Engineer: The target is a C2 domain-containing protein from Streblomastix strix.

Target sequence: MSYAGQVYITVIKCSNVKNTDATGKADPYVKLTLGKTSKETKHQKNNLNPTYNEQFIFQYEPSSNTRVLTLELYDDDTLRKDTLIGTIQLAFEEYLNKKQKKVLPFSSAKGEHVGDGEFEILYDAPTAPKSSGKAAAPAPKGSGKAAPAPKKSGHK

Starting minibinder: SQQELKKVEQQIKDRMSELKDEIDAMKNDSPAERERKFRKILRRLKRFFRRLIRKHPKYARLLRKYYKLNKSKLKRYYRVMQQQ

Folding the sequences together gives this model.
């Protein structure tokens, strides 16, 4: 059902990020994971409504057995490990060859709404296999970095 | 005292913010110039923590932990800046 292709995601901005610091400040960034490949936005400084406008491209292979792009909102902390504020699990199949802007809620581990992310998403892949069943739809061969085997989201 | 520690921790936060600003400021430098400046930032971070440990020897173990953590965070911050 899913086809090899590229998942394009632009992290446009986050809004109303829950403050995890007693001083009322956060240095947020978004970590994006597809399988074993992780990428992250720049870390913003003291901004609960950060604008990023950063595009990321992930290579998707059906053999990876990962159909979800994990988006993790972190607070970059000086005195301790970065704090996970919240997560979005994005099933990217619904964006197959249909670029969409979406505002999606980050949820904490307890299920609380802890901020919003605005994204532009496109899953660029063929819509039908060739009739012969040969691997005629080319797997995307990114620049030698087809997504490494997927990492399960939520490994922390 | 707890007040002494809180003041030291605030100094660390302020210093890290300054060093991150310096990393951001090298965005338009050549790759070689960025690398040279970043190596200097890491040496300055090390000197900063050495001074803190000398001034606050009872927190030496904690301050060494903070140094290792923030050195790693600066290296990551630098890599992310370069990828953008």
């Amino acid at each position: 059902m899913s086809y090899a292709g590229q998942v394009y995601i632009t992290v446009i901005k986050c809004s109303n990020v829950k403050n995890t610091d007693a001083t009322g400040k956060a240095d947020p960034y978004v970590k994006l994971t597809l399988g074993k490949t992780s990428k992250e936005t720049k870390h913003q400084k003291n901004n609960l409504n950060p604008t990023y406008n950063e595009q990321f491209i992930f290579q998707y292979e059906p053999s990876s057995n990962t159909r979800v792009l994990t988006l993790e909102l972190y607070d970059d902390d000086t005195l301790r490990k970065d704090t996970l504020i919240g997560t979005i699990q994005l099933a990217f199949e619904e964006y197959l060859n249909k670029k969409q802007k979406k505002v999606l809620p980050f949820s904490s581990a307890k299920g609380e709404h802890v901020g919003d992310g605005e994204f532009e998403i496109l899953y660029d892949a063929p819509t039908a296999p060739k009739s012969s069943g040969k691997a005629a739809a080319p797997a995307p061969k990114g620049s030698g970095k087809a997504a490494p085997a997927p990492k399960k989201s939520g490994h922390k | 005292s707890q007040q002494e520690l809180k003041k030291v921790e605030q100094q660390i936060k302020d210093r890290m913010s300054e060093l991150k600003d310096e990393i951001d400021a090298m965005k338009n430098d050549s790759p070689a110039e960025r690398e040279r400046k970043f190596r200097k930032i890491l040496r300055r971070l090390k000197r900063f923590f050495r001074r803190l440990i000398r001034k606050h020897p009872k927190y030496a173990r904690l301050l060494r932990k903070y140094y290792k953590l923030n050195k790693s965070k600066l290296k990551r911050y630098y890599r992310v800046m370069q990828q953008q």

Analyst: All structures and outcomes here are computed predictions, with no experimental check.

Engineer: The first step is Lys27Glu, Tyr66Phe and Leu69Phe. What do the original residues touch?

Analyst: Binder Lys27 sits near the like-charged target Lys42, while Tyr66 and Leu69 rest against target Leu79, with Leu69 also reaching Arg80. The variant ranks lower, so the start remains the incumbent. No reliable pose emerges, leaving the cause unclear.

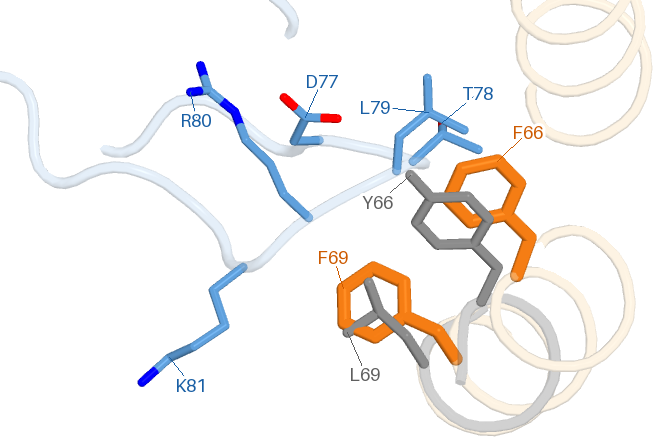
Leu69Phe and Tyr66Phe near target Leu79 and Arg80, with old side chains gray, new ones orange and target residues blue. Each close-up shows one of several predicted models, with close polar atoms joined by dashes; a bond that most other predictions lack is treated as absent in the text.

Engineer: What about Leu69Phe with Lys73Glu and Val80Tyr?

Analyst: On helix 3, binder Lys73 forms salt bridges with target Asp76 and Asp82, and Val80 lies against target Glu40. This set is expected to hurt badly. Its placement is uncertain, but glutamate would plausibly be repelled by those aspartates.

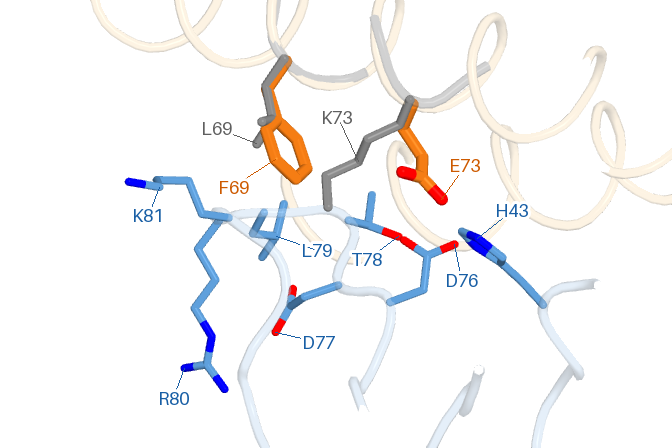
Leu69Phe and Lys73Glu, overlaid on the earlier pose, near target Asp76 and Leu79.

Engineer: And Lys20Ile, Leu69Arg and Met81Asp?

Analyst: Binder Lys20, on helix 1, pairs with target Asp76, Leu69 covers target Leu79, and Met81 has no lasting contact. The result is far inferior by the score, with no dependable pose. Removing a salt bridge and putting charge into a greasy contact could both contribute.

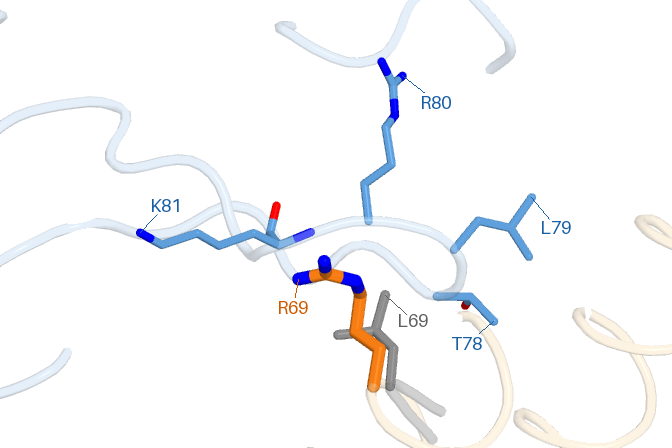
Leu69Arg beside target Leu79 and Arg80.

Engineer: Next come Asp24Tyr, Tyr77Lys and Val80His.

Analyst: Binder Asp24 has no steady partner, Tyr77 leans on target His43, and Val80 on target Glu40. Together the mutations are expected to enhance affinity greatly, and all enter the incumbent. Tyr24 lies against target Lys42 and His43, hydrogen bonding to the latter. Lys77 bridges target Glu40 and Asp76, while His80 touches target Ser38 and hydrogen bonds to Glu40. Added surface and better charge matching probably outweigh some lost contacts, though no mutation can be credited alone.

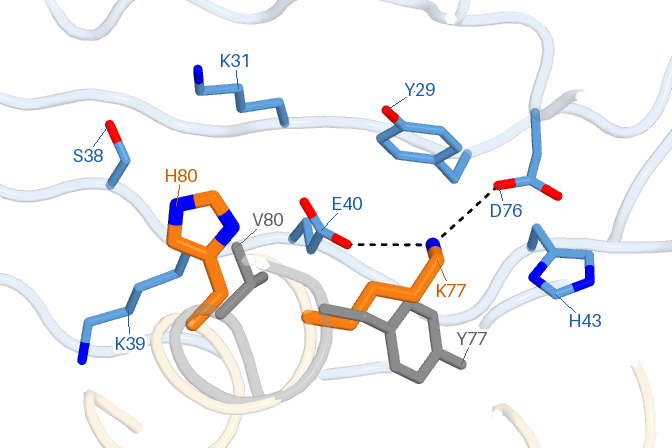
Val80His and Tyr77Lys near target Ser38, Glu40, His43 and Asp76.

Engineer: From there, how do Leu69Asp and His80Lys fare?

Analyst: Binder Leu69 lines the target loop from Leu79 to Lys81, and His80 holds target Glu40. The pair ranks far lower and cannot be placed with confidence. Aspartate seems a poor substitute for leucine's nonpolar surface, and lysine lacks histidine's ring.

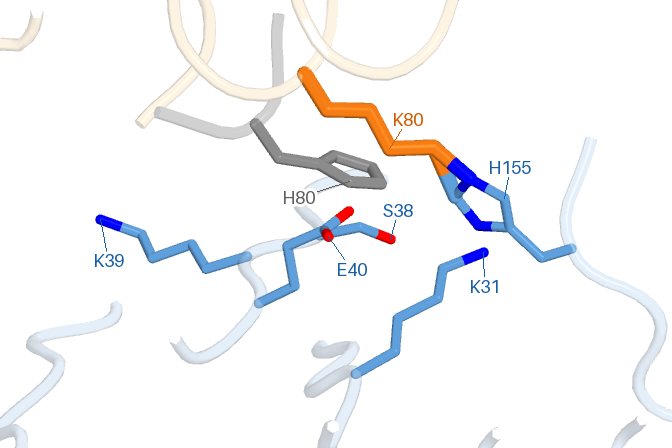
His80Lys near target Ser38, Lys39 and Glu40.

Engineer: Suppose we take Tyr24Gln, Asn70Ile and His80Ile.

Analyst: The original binder residues hydrogen bond to target His43, the Thr78 backbone and Glu40, respectively. Expect a much weaker binder. Gln24 loses steady contact, and the isoleucines still touch the target but cannot make side-chain hydrogen bonds. Packing alone apparently does not compensate.

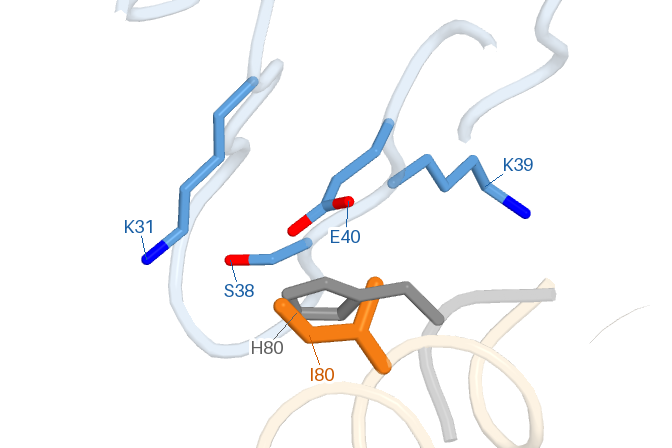
His80Ile beside target Ser38, Lys39 and Glu40.

Engineer: What happens with Lys7Gln and Gln82Asn?

Analyst: Neither binder position touches the target consistently. The pair is expected to help, and both are carried forward. The new residues stay out of contact too. Elsewhere, binder Lys77 trades target Glu40 for a hydrogen bond to His43, and binder His80 bonds to the target's Ser38 backbone. These shifts do not clearly explain the gain.

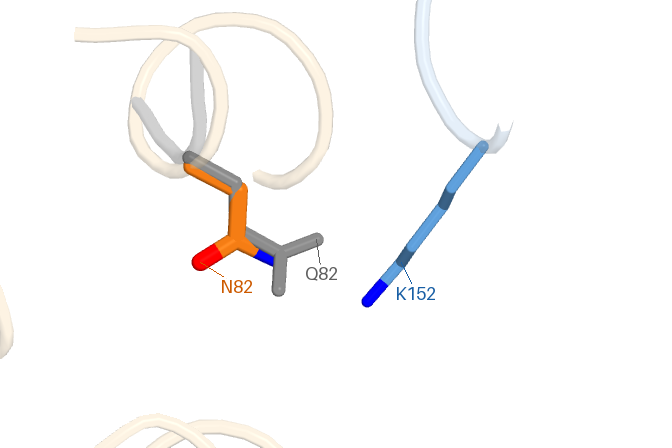
Gln82Asn shown with target Lys152.

Engineer: Then Tyr24Asp, Glu35Arg and Leu62Lys?

Analyst: Of these binder residues, only Tyr24 engages the target, at Lys42 and His43. The variant is far inferior by the score. Asp24 merely grazes target Lys42, and binder Lys20 and Lys77 lose their hold on target His43. The ring may support that whole patch, although the other mutations could affect the fold.

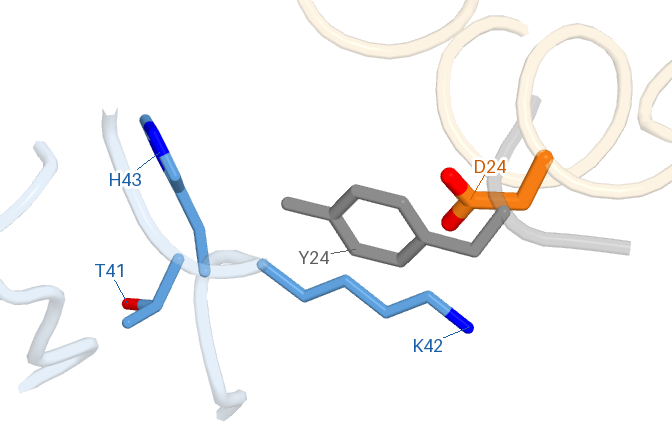
Tyr24Asp next to target Lys42 and His43.

Engineer: Consider Leu63Tyr, Lys68Asn and Lys73Arg.

Analyst: Binder Leu63 and Lys68 lack steady contacts. Lys73 pairs with target Asp82 and bonds to the backbone of Asp77 and Arg80. This combination ranks higher and becomes the incumbent. Arg73 keeps those links and adds target Asp76 and Thr78, while binder Lys20 gains hydrogen bonds to target Asp77 and Thr78. Arginine's broad, charged tip likely suits this oxygen-rich loop. Tyr63 and Asn68 remain off the interface, but their contribution cannot be separated.

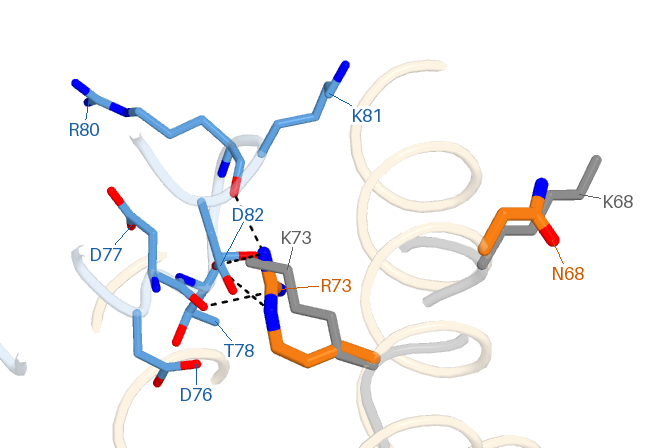
Lys73Arg and Lys68Asn with target Asp76, Thr78 and Asp82.

Engineer: How about Tyr66Val and Arg73His?

Analyst: Binder Tyr66 covers target Leu79, and Arg73 ties into the acidic loop around it. These mutations are expected to reduce affinity sharply. Val66 hardly reaches the target, and His73 retains only a bond to the target's Asp77 backbone. Both are probably too short, and histidine is mostly uncharged.

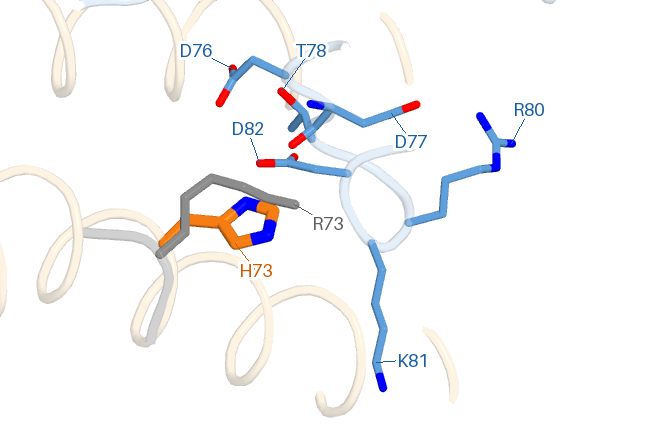
Arg73His near target Asp76, Asp77 and Asp82.

Engineer: And Lys20Glu, Lys27Arg and Leu69Asp?

Analyst: Binder Lys20 contacts target His43 and Asp76 through Thr78, Leu69 sits on target Leu79, and Lys27 now has no regular partner. The design ranks far below the incumbent. Without a trustworthy pose, I can only suspect repulsion from target Asp76 and lost nonpolar packing.

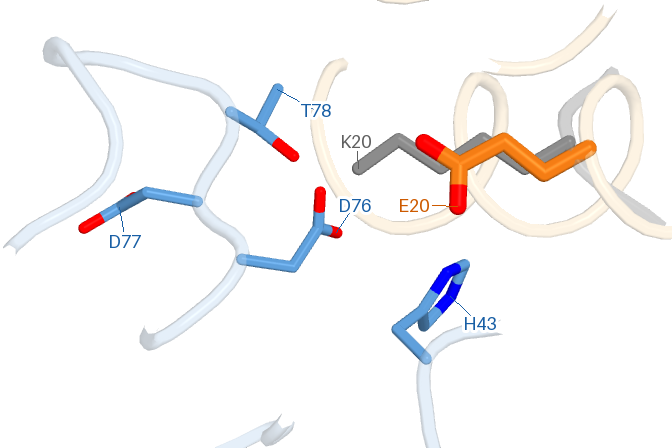
Lys20Glu, overlaid on the earlier pose, near target His43 and Asp76.

Engineer: What of Tyr24Phe, Arg34Pro and Leu69Glu?

Analyst: Binder Tyr24 rests on target Lys42 and His43, Leu69 on the target's Leu79 loop, and Arg34 on no steady partner. This is expected to be a much weaker binder. Phe24 preserves the packing, whereas Glu69 only brushes target Leu79. That points toward position 69, though proline could also disturb helix 2.

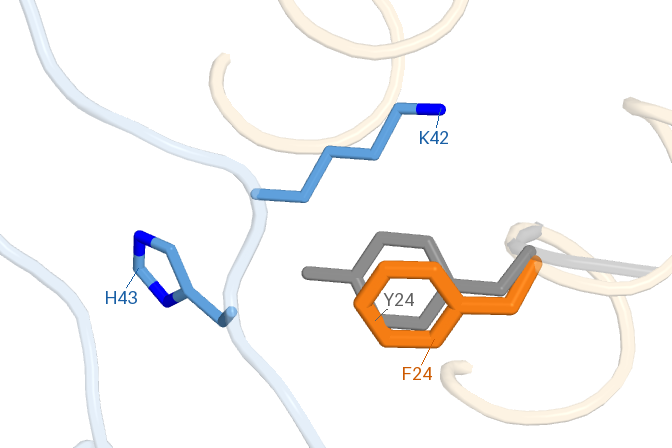
Tyr24Phe beside target Lys42 and His43.

Engineer: Take Met16Tyr, Asn70Ile and His80Val.

Analyst: Binder Met16 and Asn70 meet target Thr78, while His80 spans target Ser38 to Glu40. The trio is expected to hurt considerably, and no clear pose results. Losing the hydrogen bonds from Asn70 and His80 may matter, as may crowding by tyrosine.

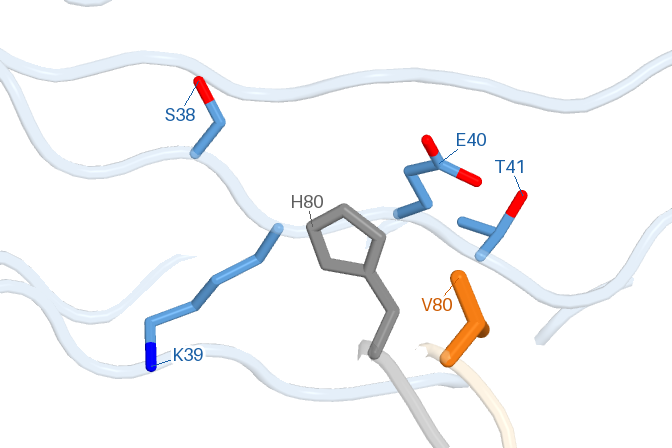
His80Val near target Ser38, Lys39 and Glu40.

Engineer: Glu9His, Lys20Arg and Asp21Glu all lie on helix 1. How do they do?

Analyst: Binder Glu9 touches target Leu79, Lys20 binds target Asp76 through Thr78, and Asp21 pairs with target Lys45. The variant ranks much lower. His9 keeps its contact, and Arg20 holds target Asp76 and His43, but misses Asp77 and Thr78. Glu21 loses its salt bridge. Side-chain shape seems to matter here as well as charge.

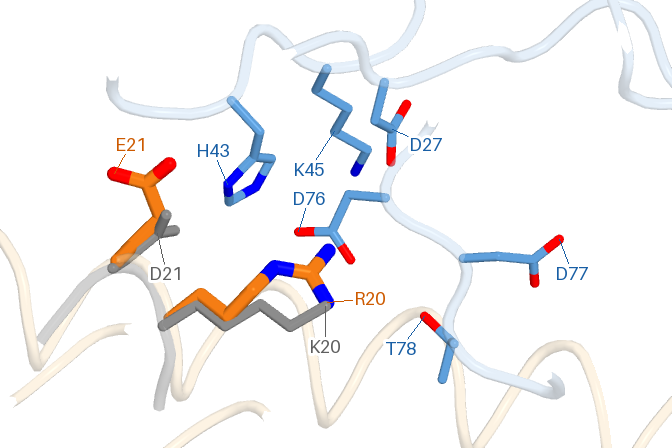
Lys20Arg and Asp21Glu near target His43, Lys45 and Asp76.

Engineer: What about Ile12Tyr, Arg76Trp and Lys77Arg?

Analyst: Binder Ile12 touches target Leu79, Arg76 binds target Tyr29, Glu40 and Asp82, and Lys77 links target His43 and Asp76. By the score this is greatly inferior. The pose is unresolved, but tryptophan cannot form arginine's salt bridges, which is one plausible cause.

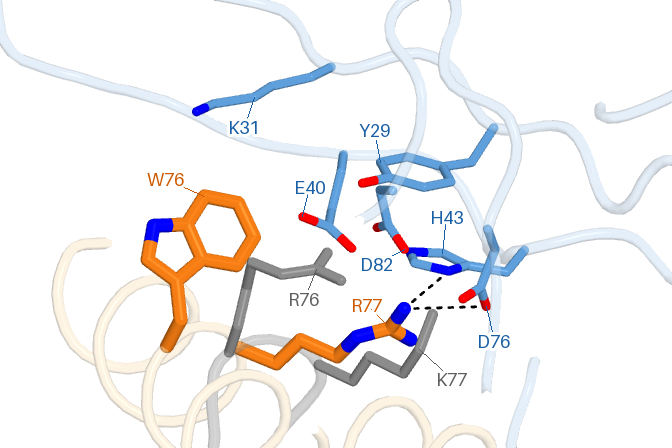
Arg76Trp and Lys77Arg near target Tyr29, Glu40, Asp76 and Asp82.

Engineer: And Tyr24Arg, Arg73Tyr and Lys77Ala?

Analyst: Binder Tyr24 covers target His43, while Arg73 and Lys77 both pair with target Asp76. The set is expected to reduce affinity steeply, with no credible placement. Stripping positive charge from the acidic patch probably contributes.

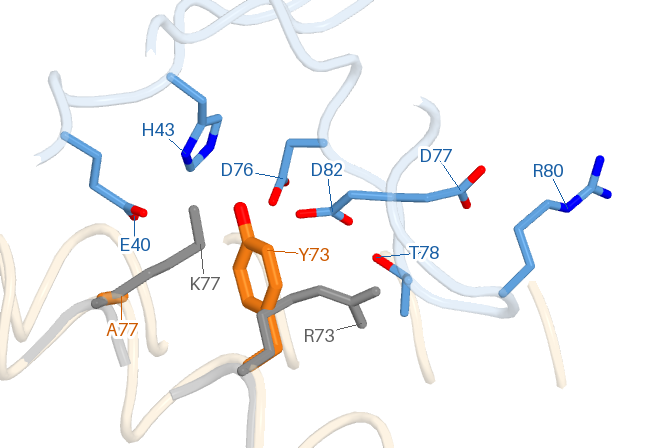
Arg73Tyr and Lys77Ala, overlaid on the earlier pose, near target Asp76 and Asp82.

Engineer: How do Lys20His and Gln83Glu compare?

Analyst: Binder Lys20 reaches target His43 and the Asp76 loop, whereas Gln83 skims target Ser38 and Lys39. The pair ranks far lower. His20 scarcely meets target Asp76, and Glu83 has no stable contact. Lysine's reach and charge are likely missed.

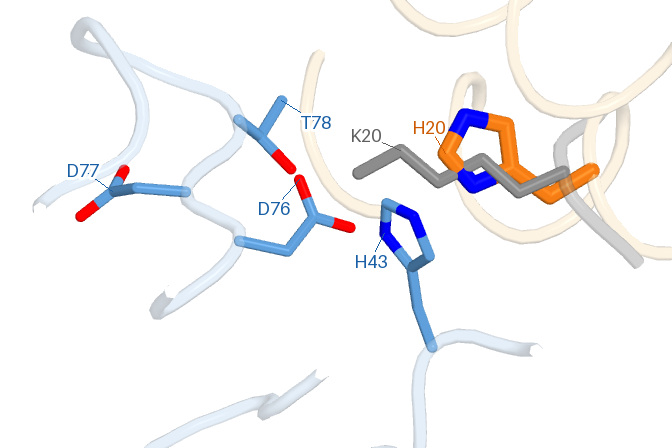
Lys20His near target His43, Asp76 and Thr78.

Engineer: Which design comes out best overall?

Analyst: The incumbent carrying Lys7Gln, Asp24Tyr, Leu63Tyr, Lys68Asn, Lys73Arg, Tyr77Lys, Val80His and Gln82Asn. It ranks far above the start, with a confidently predicted interface.

Final sequence: SQQELKQVEQQIKDRMSELKDEIYAMKNDSPAERERKFRKILRRLKRFFRRLIRKHPKYARLYRKYYNLNKSRLKRKYRHMNQQ

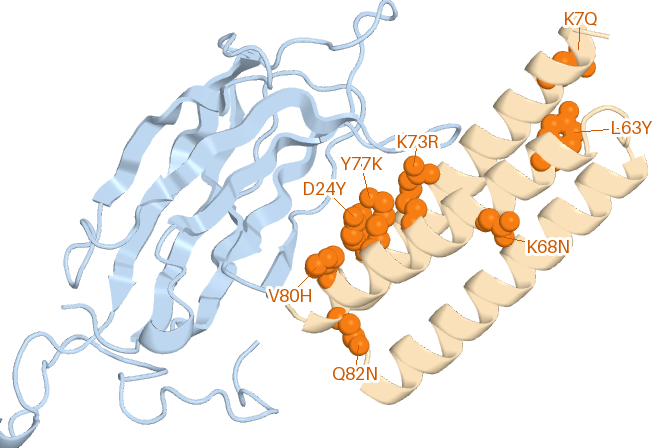
The final complex, with the target pale blue, the binder pale orange and mutated side chains as orange spheres.

Engineer: So what does this target want from a binder?

Analyst: The predictions favor long, positive side chains facing target Glu40, Asp76 and Asp82, supplied by binder Lys20, Arg73, Arg76 and Lys77. They favor nonpolar cover for target Leu79 from binder Ile12, Tyr66 and Leu69, and an aromatic ring at binder position 24 against target Lys42 and His43. Binder Asn70 and His80 provide hydrogen bonds to the target backbone, and binder Asp21 matches target Lys45.

They argue against acids at binder positions 20 and 73, charge at 69, and purely nonpolar side chains at 70 and 80. Even keeping the charge may not suffice at 20 and 21. Since every step combines mutations, each of these preferences is an inference.